# Tuning an antibody Fv against a streptococcal ABC transporter protein

The target is an ABC transporter ATP-binding domain protein from Streptococcus urinalis.

Target sequence, possibly a single domain: MFFQAMMDDYAENPRLFILSTHLIQEVENYLTHVIMLKEGQVFLNESIEVVQAKSIKVQQANVSDRNIIGKKQLGSFEEYYLFDDISEDDQELILANGGKLDHYDLQTLFNYLMEV

Starting Fv, numbered sequentially along each chain: VH: QVQLTESGPGLVAPSQSLSITCTVSGFNHFIEQAHWVRQPPGKGLEWLVVIDFPGDTEYNSALKSRLSISKDNSKSQVFLKMNSLQTDDTAMYYCARGSNLTYWGQGTTLTVSS VL: DIELTQSPATLSVTPGDSVSLSCRASQSVQSYLHWYQQKSHESPRLLIKYASILLSGIPSRFSGSGSGTDFTLSINSVETEDFGMYFCQQNYNYPHTFGGGTKLEIK

Modelled complex:
């Protein structure tokens, strides 16, 4: 309700909206920029496109060269949550070697960054 | 932009311990891996240790029993400790950030001498 | 541990020459091989990541090639500012390791 009204107003009168929320799933699709704070410090300050591109999870893949922010047991394998640039060539290599790769949402990123 | 500054004791006697600090500035630096790398005078680079965002660590296998790494995100600092120093631990000690060691500090010299 | 062997240990050239520096891994590192330059009294500088991707701001006379175990850094028409040490590094497996370096010096 509130966000739909705000987006309707933005479409007619584009301007800067600043939101403070922990219910990220409700707003992720409307954001252009993300700032995350922890203990009074800026932990993340990026465009939503950069954040989404870096929010990659992998399984059955070598991650020794990556910024791991979390992991989760997935049956007999671990699933690694990364915040890292992975080139198209590296993504193809992960898949060719039997790995799996997907993106994860902003709420998941927030939960991992704030958990520590 | 990311800046890295190492600070340490300079001169230490054999058998003592090293403690050196890397202070990091710039946005998003909390998420990047932090590494320590050393270089003995006139020699090559030796990777020592990494700490990632959750605090997980990996060590140079030959030095693991003498090394530890920790961090304090509230102070934007990464710490290297090394025990049982010998003269062949004399080197320049660098901190570096990013999975590809993209950002390097200026280094701090450690001399281990009687 | 994955050993990286760089050759030659020293390469003496005249400015304008073209050169190739070799890095060989003891086992496959796929394309997880990176090249650094270190000038006298300076920190290392990343030149090439993932064997062949040139970092922004690095002159186009630098290039890299290879995969698996054999890697090459090439410099077309060496300039006076290119003299110094060159290191390869792998981050495919822990522990991460560096090669012994190649010194590029004026003849």
């Amino acid at each position: 309700m509130f966000f739909q009204a705000m987006m309707d107003d933005y479409a007619e009168n584009p301007r800067l909206f600043i939101l403070s929320t922990h219910l990220i799933q409700e707003v992720e699709n409307y954001l252009t920029h993300v700032i995350m704070l922890k203990e009074g410090q800026v932990f993340l300050n990026e465009s939503i496109e950069v954040v989404q591109a870096k929010s990659i999870k992998v399984q059955q893949a070598n991650v020794s060269d990556r910024n791991i922010i979390g992991k989760k047991q997935l049956g007999s394998f671990e699933e690694y949550y990364l915040f890292d640039d992975i080139s198209e060539d590296d993504q193809e290599l992960i898949l060719a070697n039997g790995g799996k790769l997907d993106h994860y949402d902003l709420q998941t990123l927030f939960n991992y960054l704030m958990e520590v | 932009q990311v800046q890295l500054t190492e600070s340490g004791p300079g001169l230490v006697a054999p058998s003592q311990s090293l403690s050196i600090t890397c202070t990091v500035s710039g946005f998003n630096h909390f998420i990047e891996q932090a590494h320590w790398v050393r270089q003995p005078p006139g020699k090559g680079l030796e990777w020592l240790v990494v700490i990632d965002f959750p605090g997980d660590t990996e060590y140079n296998s030959a030095l693991k029993s003498r090394l530890s790494i920790s961090k304090d995100n509230s102070k934007s600092q990464v710490f290297l400790k090394m025990n049982s120093l010998q003269t062949d631990d004399t080197a320049m000690y660098y901190c570096a950030r990013g999975s590809n060691l993209t950002y390097w500090g200026q280094g701090t010299t450690l001399t281990v001498s009687s | 541990d994955i050993e990286l062997t760089q050759s030659p240990a020293t390469l003496s050239v005249t400015p304008g020459d073209s050169v190739s520096l070799s890095c060989r891994a003891s086992q496959s590192v796929q394309s997880y091989l990176h090249w650094y330059q270190q000038k006298s009294h300076e920190s290392p500088r990343l030149l090439i990541k993932y064997a062949s991707i040139l970092l922004s701001g690095i002159p186009s006379r630098f290039s890299g090639s290879g995969s698996g175990t054999d890697f090459t850094l090439s410099i077309n028409s060496v300039e006076t500012e290119d003299f110094g040490m060159y290191f390869c590094q792998q981050n495919y497996n822990y522990p991460h390791t560096f090669g012994g370096g190649t010194k590029l010096e004026i003849k």

All structures and binding effects here are computed rather than measured, so they may be mistaken.

## The hydrophobic patch and the loop beside it

VH F53Q is predicted to leave the Fv a far weaker binder. In CDR-H2, the phenylalanine rests against a hydrophobic patch formed by the target's F43, I69, L113 and V116. With glutamine, no reliable complex emerges, probably because a polar amide is a poor cover for this greasy surface. The starting sequence remains the working design.

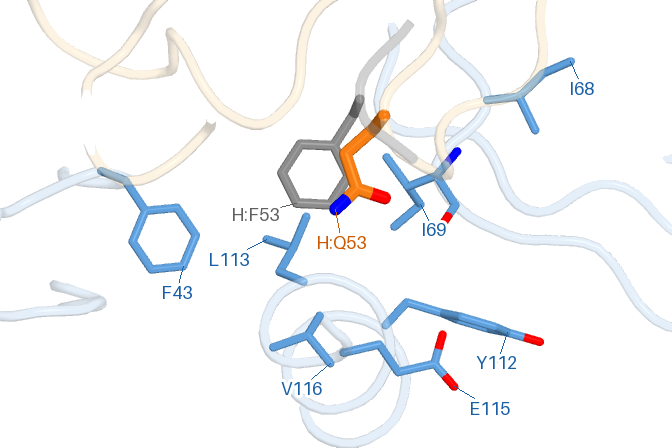
VH F53Q, with the old side chain in gray, the new one in orange, and target residues including F43, I69, L113 and V116 in blue. The close-ups each come from a single predicted structure, whose polar contacts are dashed; the description keeps to bonds found in a majority of the models.

After VH Q33E, VH P54A and VL Y32Q, the Fv is expected to hold the target far more loosely than the working design does. Originally, VH Q33 hydrogen-bonds with target R66 and N67, VH P54 lies against target I68 and I69, and VL Y32 covers target D65. The variant cannot be placed with confidence, and no single mutation can take the blame. All three are dropped.

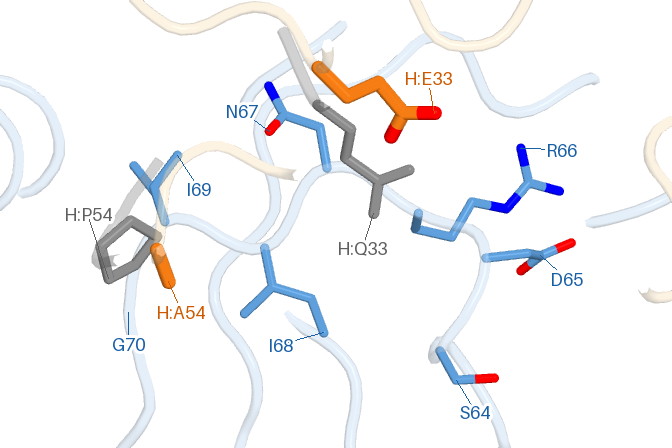
VH Q33E and P54A beside the target stretch from S64 to G70.

Under VH N100G, predicted affinity goes up. Neither residue makes a lasting target contact from this CDR-H3 position, but the surroundings shift. VH Q33 and VL Y32 gain hydrogen bonds to the target backbone at S64 and N62, respectively, and VL Y50 settles against target R66, while VH S99 and VL Y92 lose bonds to target D65 and S64. Glycine may help indirectly, by letting CDR-H3 take a better-fitting shape. It joins the working design.

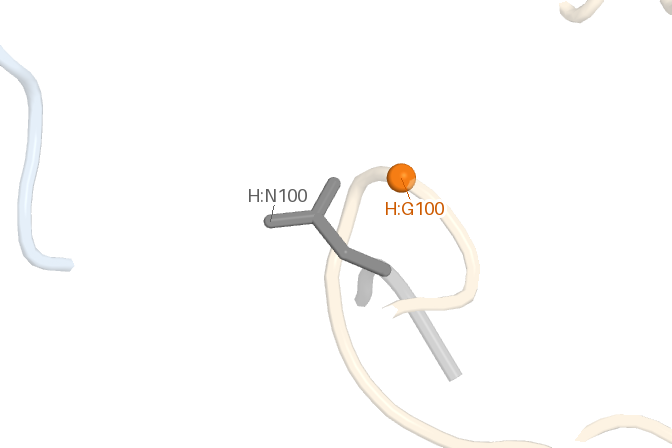
VH N100G, with no target residue near enough to be drawn.

## Polar contacts and their neighbors

Here VH E32A lowers predicted binding. The CDR-H1 glutamate leans on target N67, which alanine only grazes. Added packing of VH F27 on target V42 and VH P54 on target I68 apparently fails to compensate. The site may prefer a longer polar side chain, and glutamate stays.

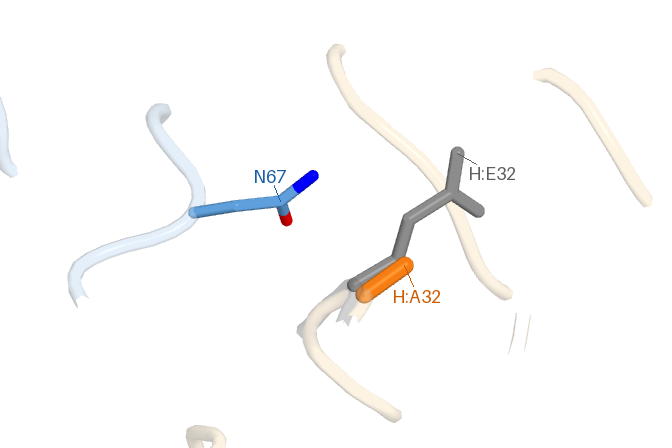
VH E32A next to target N67.

The VL K49I variant is predicted to bind far less tightly than the working design. Although it belongs to the framework, the lysine forms a salt bridge with target D90. Isoleucine cannot pair with that charge, which may be why the variant has no convincing bound arrangement. Lysine is retained.

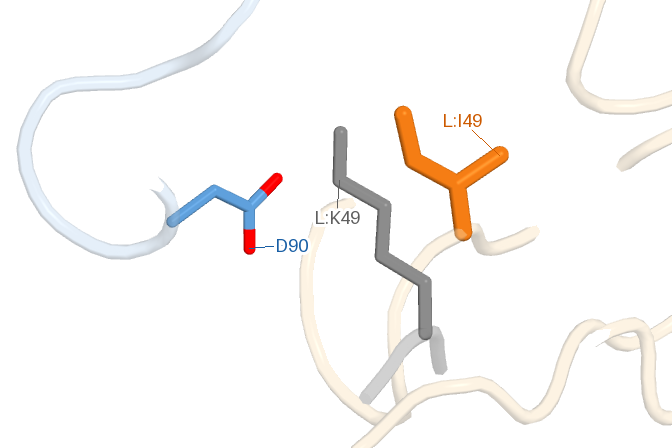
VL K49I next to target D90.

VL N91S leaves the Fv a stronger binder in the prediction. Both side chains reach from CDR-L3 to touch and hydrogen-bond with target D65, so the local contacts do not explain the gain. Elsewhere, VH S99 picks up a hydrogen bond to target D84, while VL Y92 and Y94 lose packing on target N62 and S64. The smaller serine may allow the interface to settle differently, and it is carried forward.

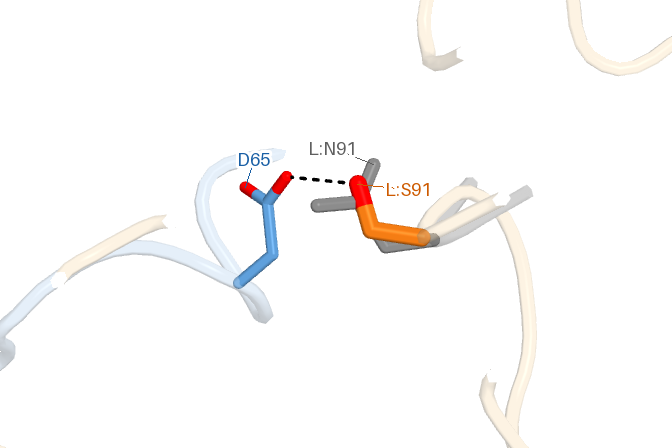
VL N91S next to target D65.

After VH P54E, the modelled hold on the target is far looser than that of the working design. The proline sits against target I69, whereas the glutamate variant yields no dependable complex. A charge beside a hydrophobic residue is a likely cost, and losing proline's rigidity could also unsettle CDR-H2. Proline stays.

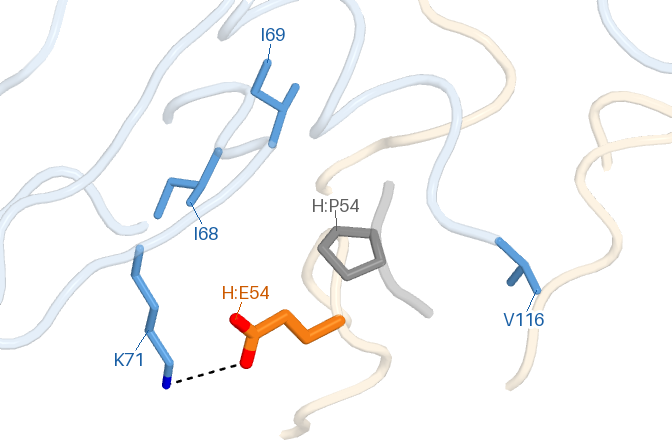
VH P54E with target I68, I69, K71 and V116.

## The CDR3 loops around target S64 and D65

Under VH S99A, VH G100Y and VL Y94N, computed affinity goes down. VH A99 rests on target R66 but lacks the hydroxyl that bonded to target D84. VH Y100 only brushes target D65, R66, D85 and D90, and VL N94 loses the tyrosine's hydrogen bond to the backbone of target S64. Trading hydrogen bonds for loose contact plausibly hurts, though the individual effects cannot be separated. None is kept.

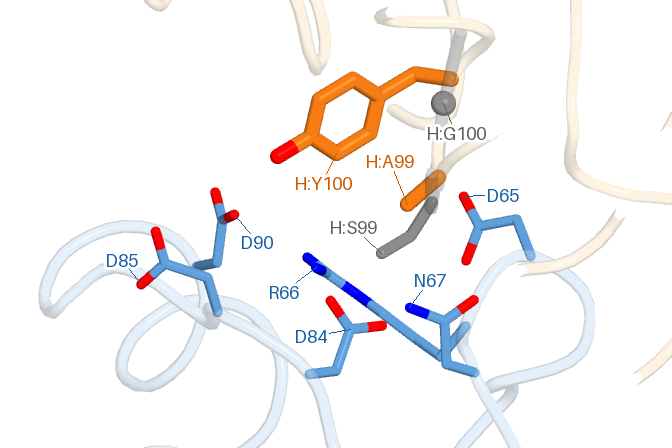
VH S99A and G100Y near target D65, R66, D84, D85 and D90.

Here VL S91T keeps predicted binding about steady. Threonine preserves serine's hydrogen bond and packing with target D65. A small side chain with a hydroxyl seems to suit this carboxylate, with or without an extra methyl group. The working design keeps serine.

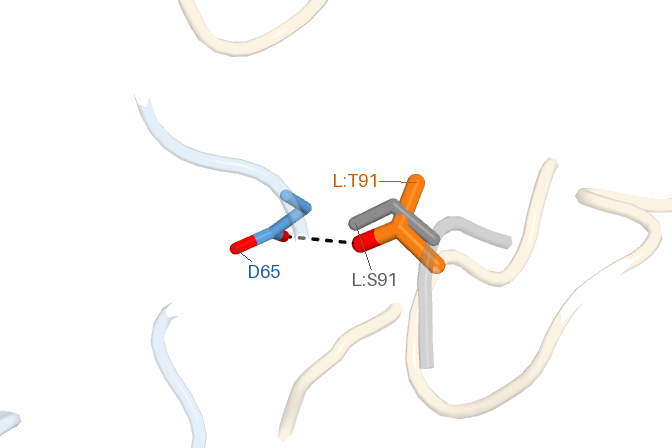
VL S91T next to target D65.

## CDR-H1 and CDR-H2 along the hydrophobic patch

The VH F53Y variant is expected to bind about as well as the working design. Its ring still covers target F43, I69, L113 and V116, and its hydroxyl adds hydrogen bonds to target K38 and the backbone of L113. Those bonds may only repay the cost of taking the hydroxyl out of water. Phenylalanine remains.

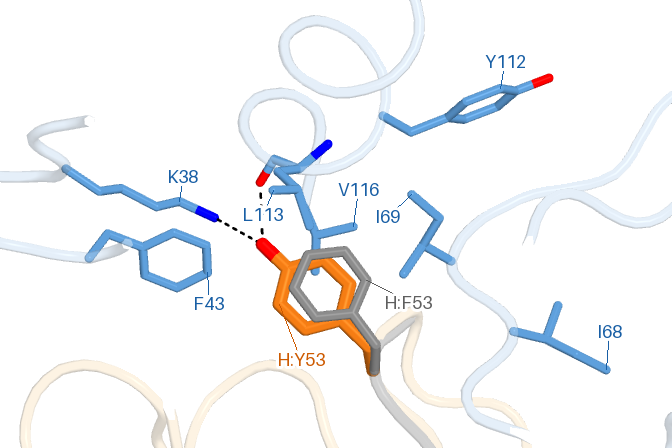
VH F53Y among target K38, F43, I69, L113 and V116.

Together, VH E32Q, VH D52Y and VL I53T are predicted to leave the Fv a stronger binder. Where VH D52 has no lasting contact, tyrosine lies against target I68 and hydrogen-bonds to the backbone of target S64. VH Q32 only skims target N67, as the glutamate does by this stage, and VL T53 gives up isoleucine's contact with target D89. Nearby, VH S99 and G100 engage target D65, while VH Q33 loses bonds to the target backbone at S64 and R66.

Tyrosine's ring and hydroxyl suit a place where hydrophobic surface meets exposed backbone, but no variant isolates its contribution. All three mutations enter the working design.

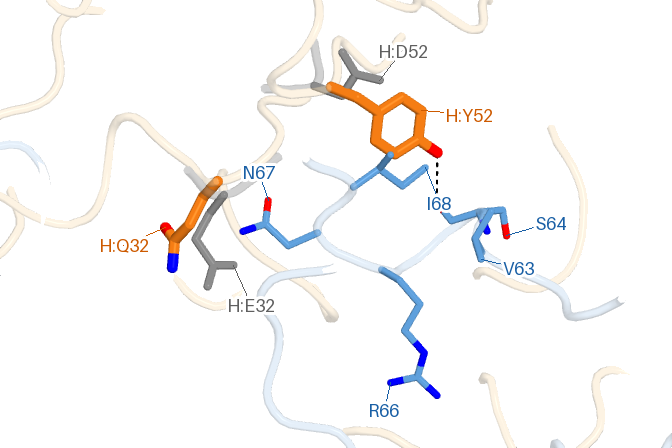
VH D52Y and E32Q with target V63, S64, R66, N67 and I68.

After VH I31K, Y52H and F53M, the Fv is predicted to grip the target far more loosely than the working design does. VH I31 nestles against target F43, F83 and L113. Lysine keeps only the L113 packing and, despite new hydrogen bonds to the target backbone, brings its positive charge close to target K38. VH H52 still touches target I68 but loses the bond to S64, and VH M53 no longer reaches target F43. Charge repulsion and thinner hydrophobic cover could both contribute, and the set is discarded.

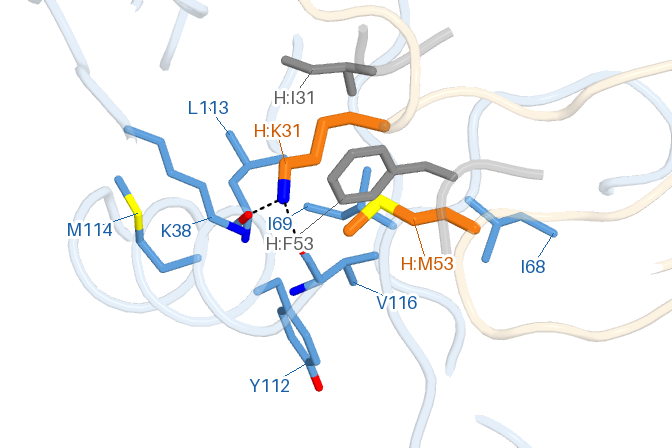
VH I31K and F53M near target K38, I69, L113 and V116.

Under VH H29Y, modelled affinity holds roughly steady. Neither side chain engages the target consistently from this CDR-H1 position, and the loss of contact between VH I31 and target F83 has no evident cost. Histidine stays.

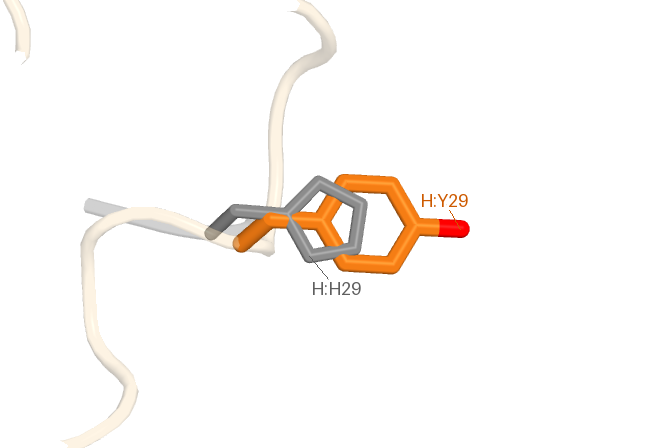
VH H29Y, with no target residue close enough to appear.

## The VL loops and neighboring CDR-H3

Here VL Y94D sharply lowers predicted binding. The tyrosine lies against target S64, while aspartate finds no stable partner. VH S99 and G100 also lose contacts with target D65, and VL S31 loses its bond to target D90. Removing the ring may loosen the fit around this target loop, whose acidic D65 could also disfavor another negative charge. Tyrosine is retained.

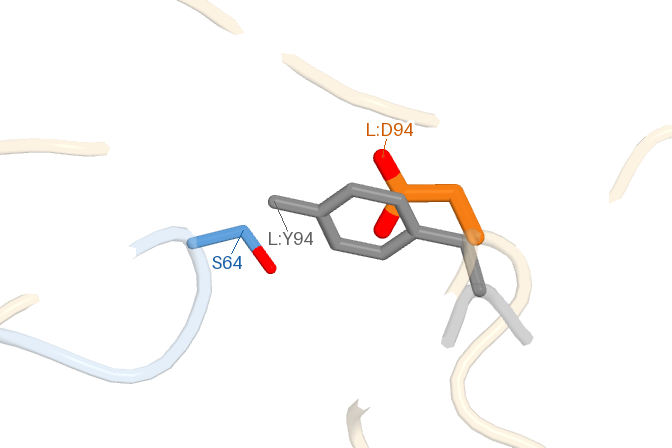
VL Y94D next to target S64.

The variant with VH F30L, VH G98R and VL Y92Q should, by prediction, bind about as well as the working design. VH L30 preserves packing on target F43. VH R98, replacing a glycine that grazes target D65, comes near the like charge of target R66, and VL Q92 loses the backbone hydrogen bonds to target N62 and S64. New bonds from VH Q33 to the target backbone at S64 and D65 may offset these apparent costs. A neutral total can hide opposing effects, and none of the three is adopted.

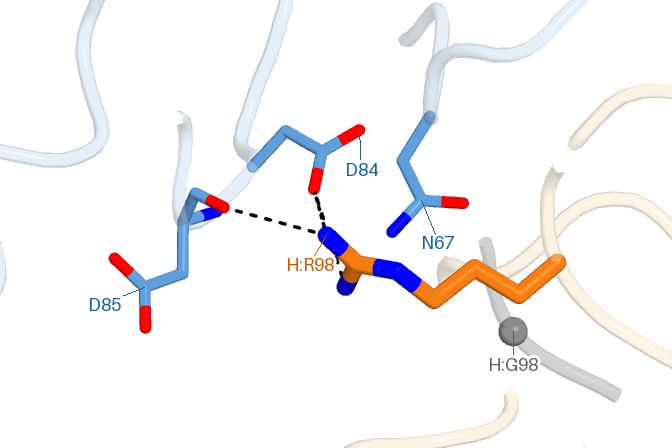
VH G98R with target N67, D84 and D85.

VL S31A leaves the Fv about as good a binder in the model. Alanine removes a hydrogen bond from CDR-L1 to target D90, and VL Y32 stops packing against target D65. The bond seems to be worth little, perhaps because water can replace it. The working design keeps serine.

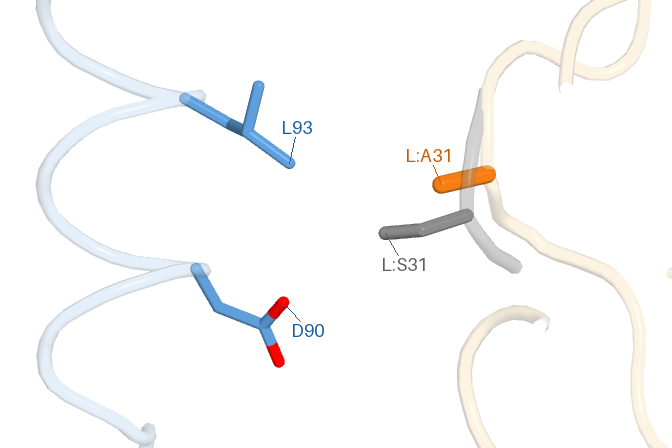
VL S31A near target D90 and L93.

After VL Y32R, the Fv is expected to hold on about as tightly as the working design does. Arginine keeps the tyrosine's bond to the backbone of target N62 and its packing on N62 and D65, and adds a salt bridge to D65. However, VH S99 and G100 lose contacts with that same aspartate, which may cancel the benefit. Tyrosine stays.

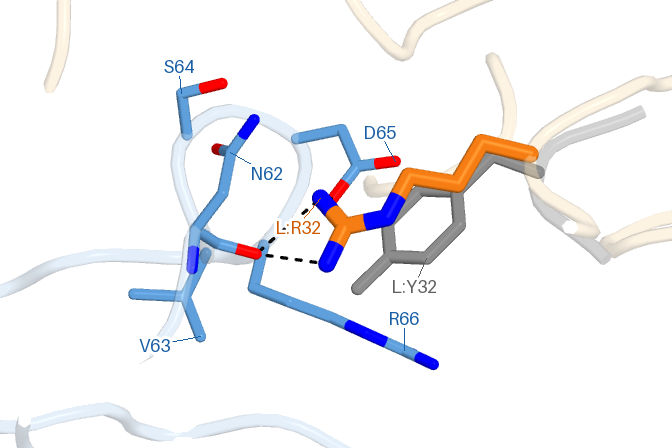
VL Y32R beside the target loop from N62 to R66.

## The interface as a whole

The best design carries VH E32Q, D52Y and N100G with VL I53T and N91S, and is predicted to bind far more tightly than the starting Fv.

Final sequence: VH: QVQLTESGPGLVAPSQSLSITCTVSGFNHFIQQAHWVRQPPGKGLEWLVVIYFPGDTEYNSALKSRLSISKDNSKSQVFLKMNSLQTDDTAMYYCARGSGLTYWGQGTTLTVSS VL: DIELTQSPATLSVTPGDSVSLSCRASQSVQSYLHWYQQKSHESPRLLIKYASTLLSGIPSRFSGSGSGTDFTLSINSVETEDFGMYFCQQSYNYPHTFGGGTKLEIK

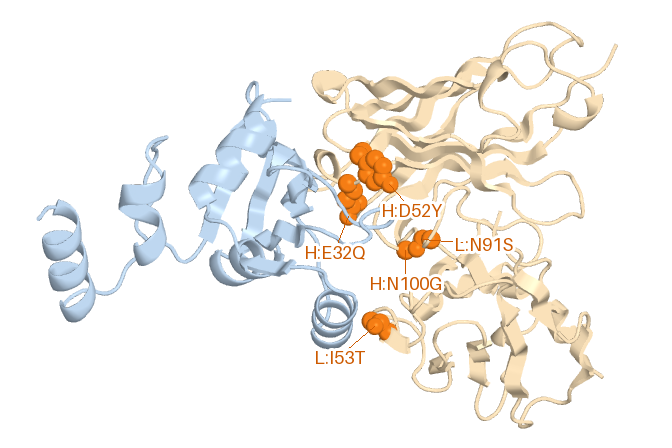
The final complex, with the target in pale blue, the Fv in pale orange and the side chains that differ from the start as orange spheres.

The predictions favor a binder that covers the target's hydrophobic patch while clasping its polar N62 to N67 loop. On the patch, they favor an aromatic ring at VH 53, either phenylalanine or tyrosine, and proline at VH 54. Hydrophobic residues at VH 30 and 31 and tyrosine at VH 52 also fit, although that evidence comes from combined mutations.

Around the loop, they favor serine or threonine at VL 91 against target D65, tyrosine at VL 94 against target S64, a long polar side chain at VH 32, and glycine at VH 100. In the framework, they favor lysine at VL 49, which can pair with target D90.

The changes to avoid are those that put an amide or a charge in place of hydrophobic packing on the patch, strip the ring from VL 94, or remove that framework lysine. An extra hydrogen bond or salt bridge does not by itself raise predicted affinity, so each is best weighed against the contacts it may displace.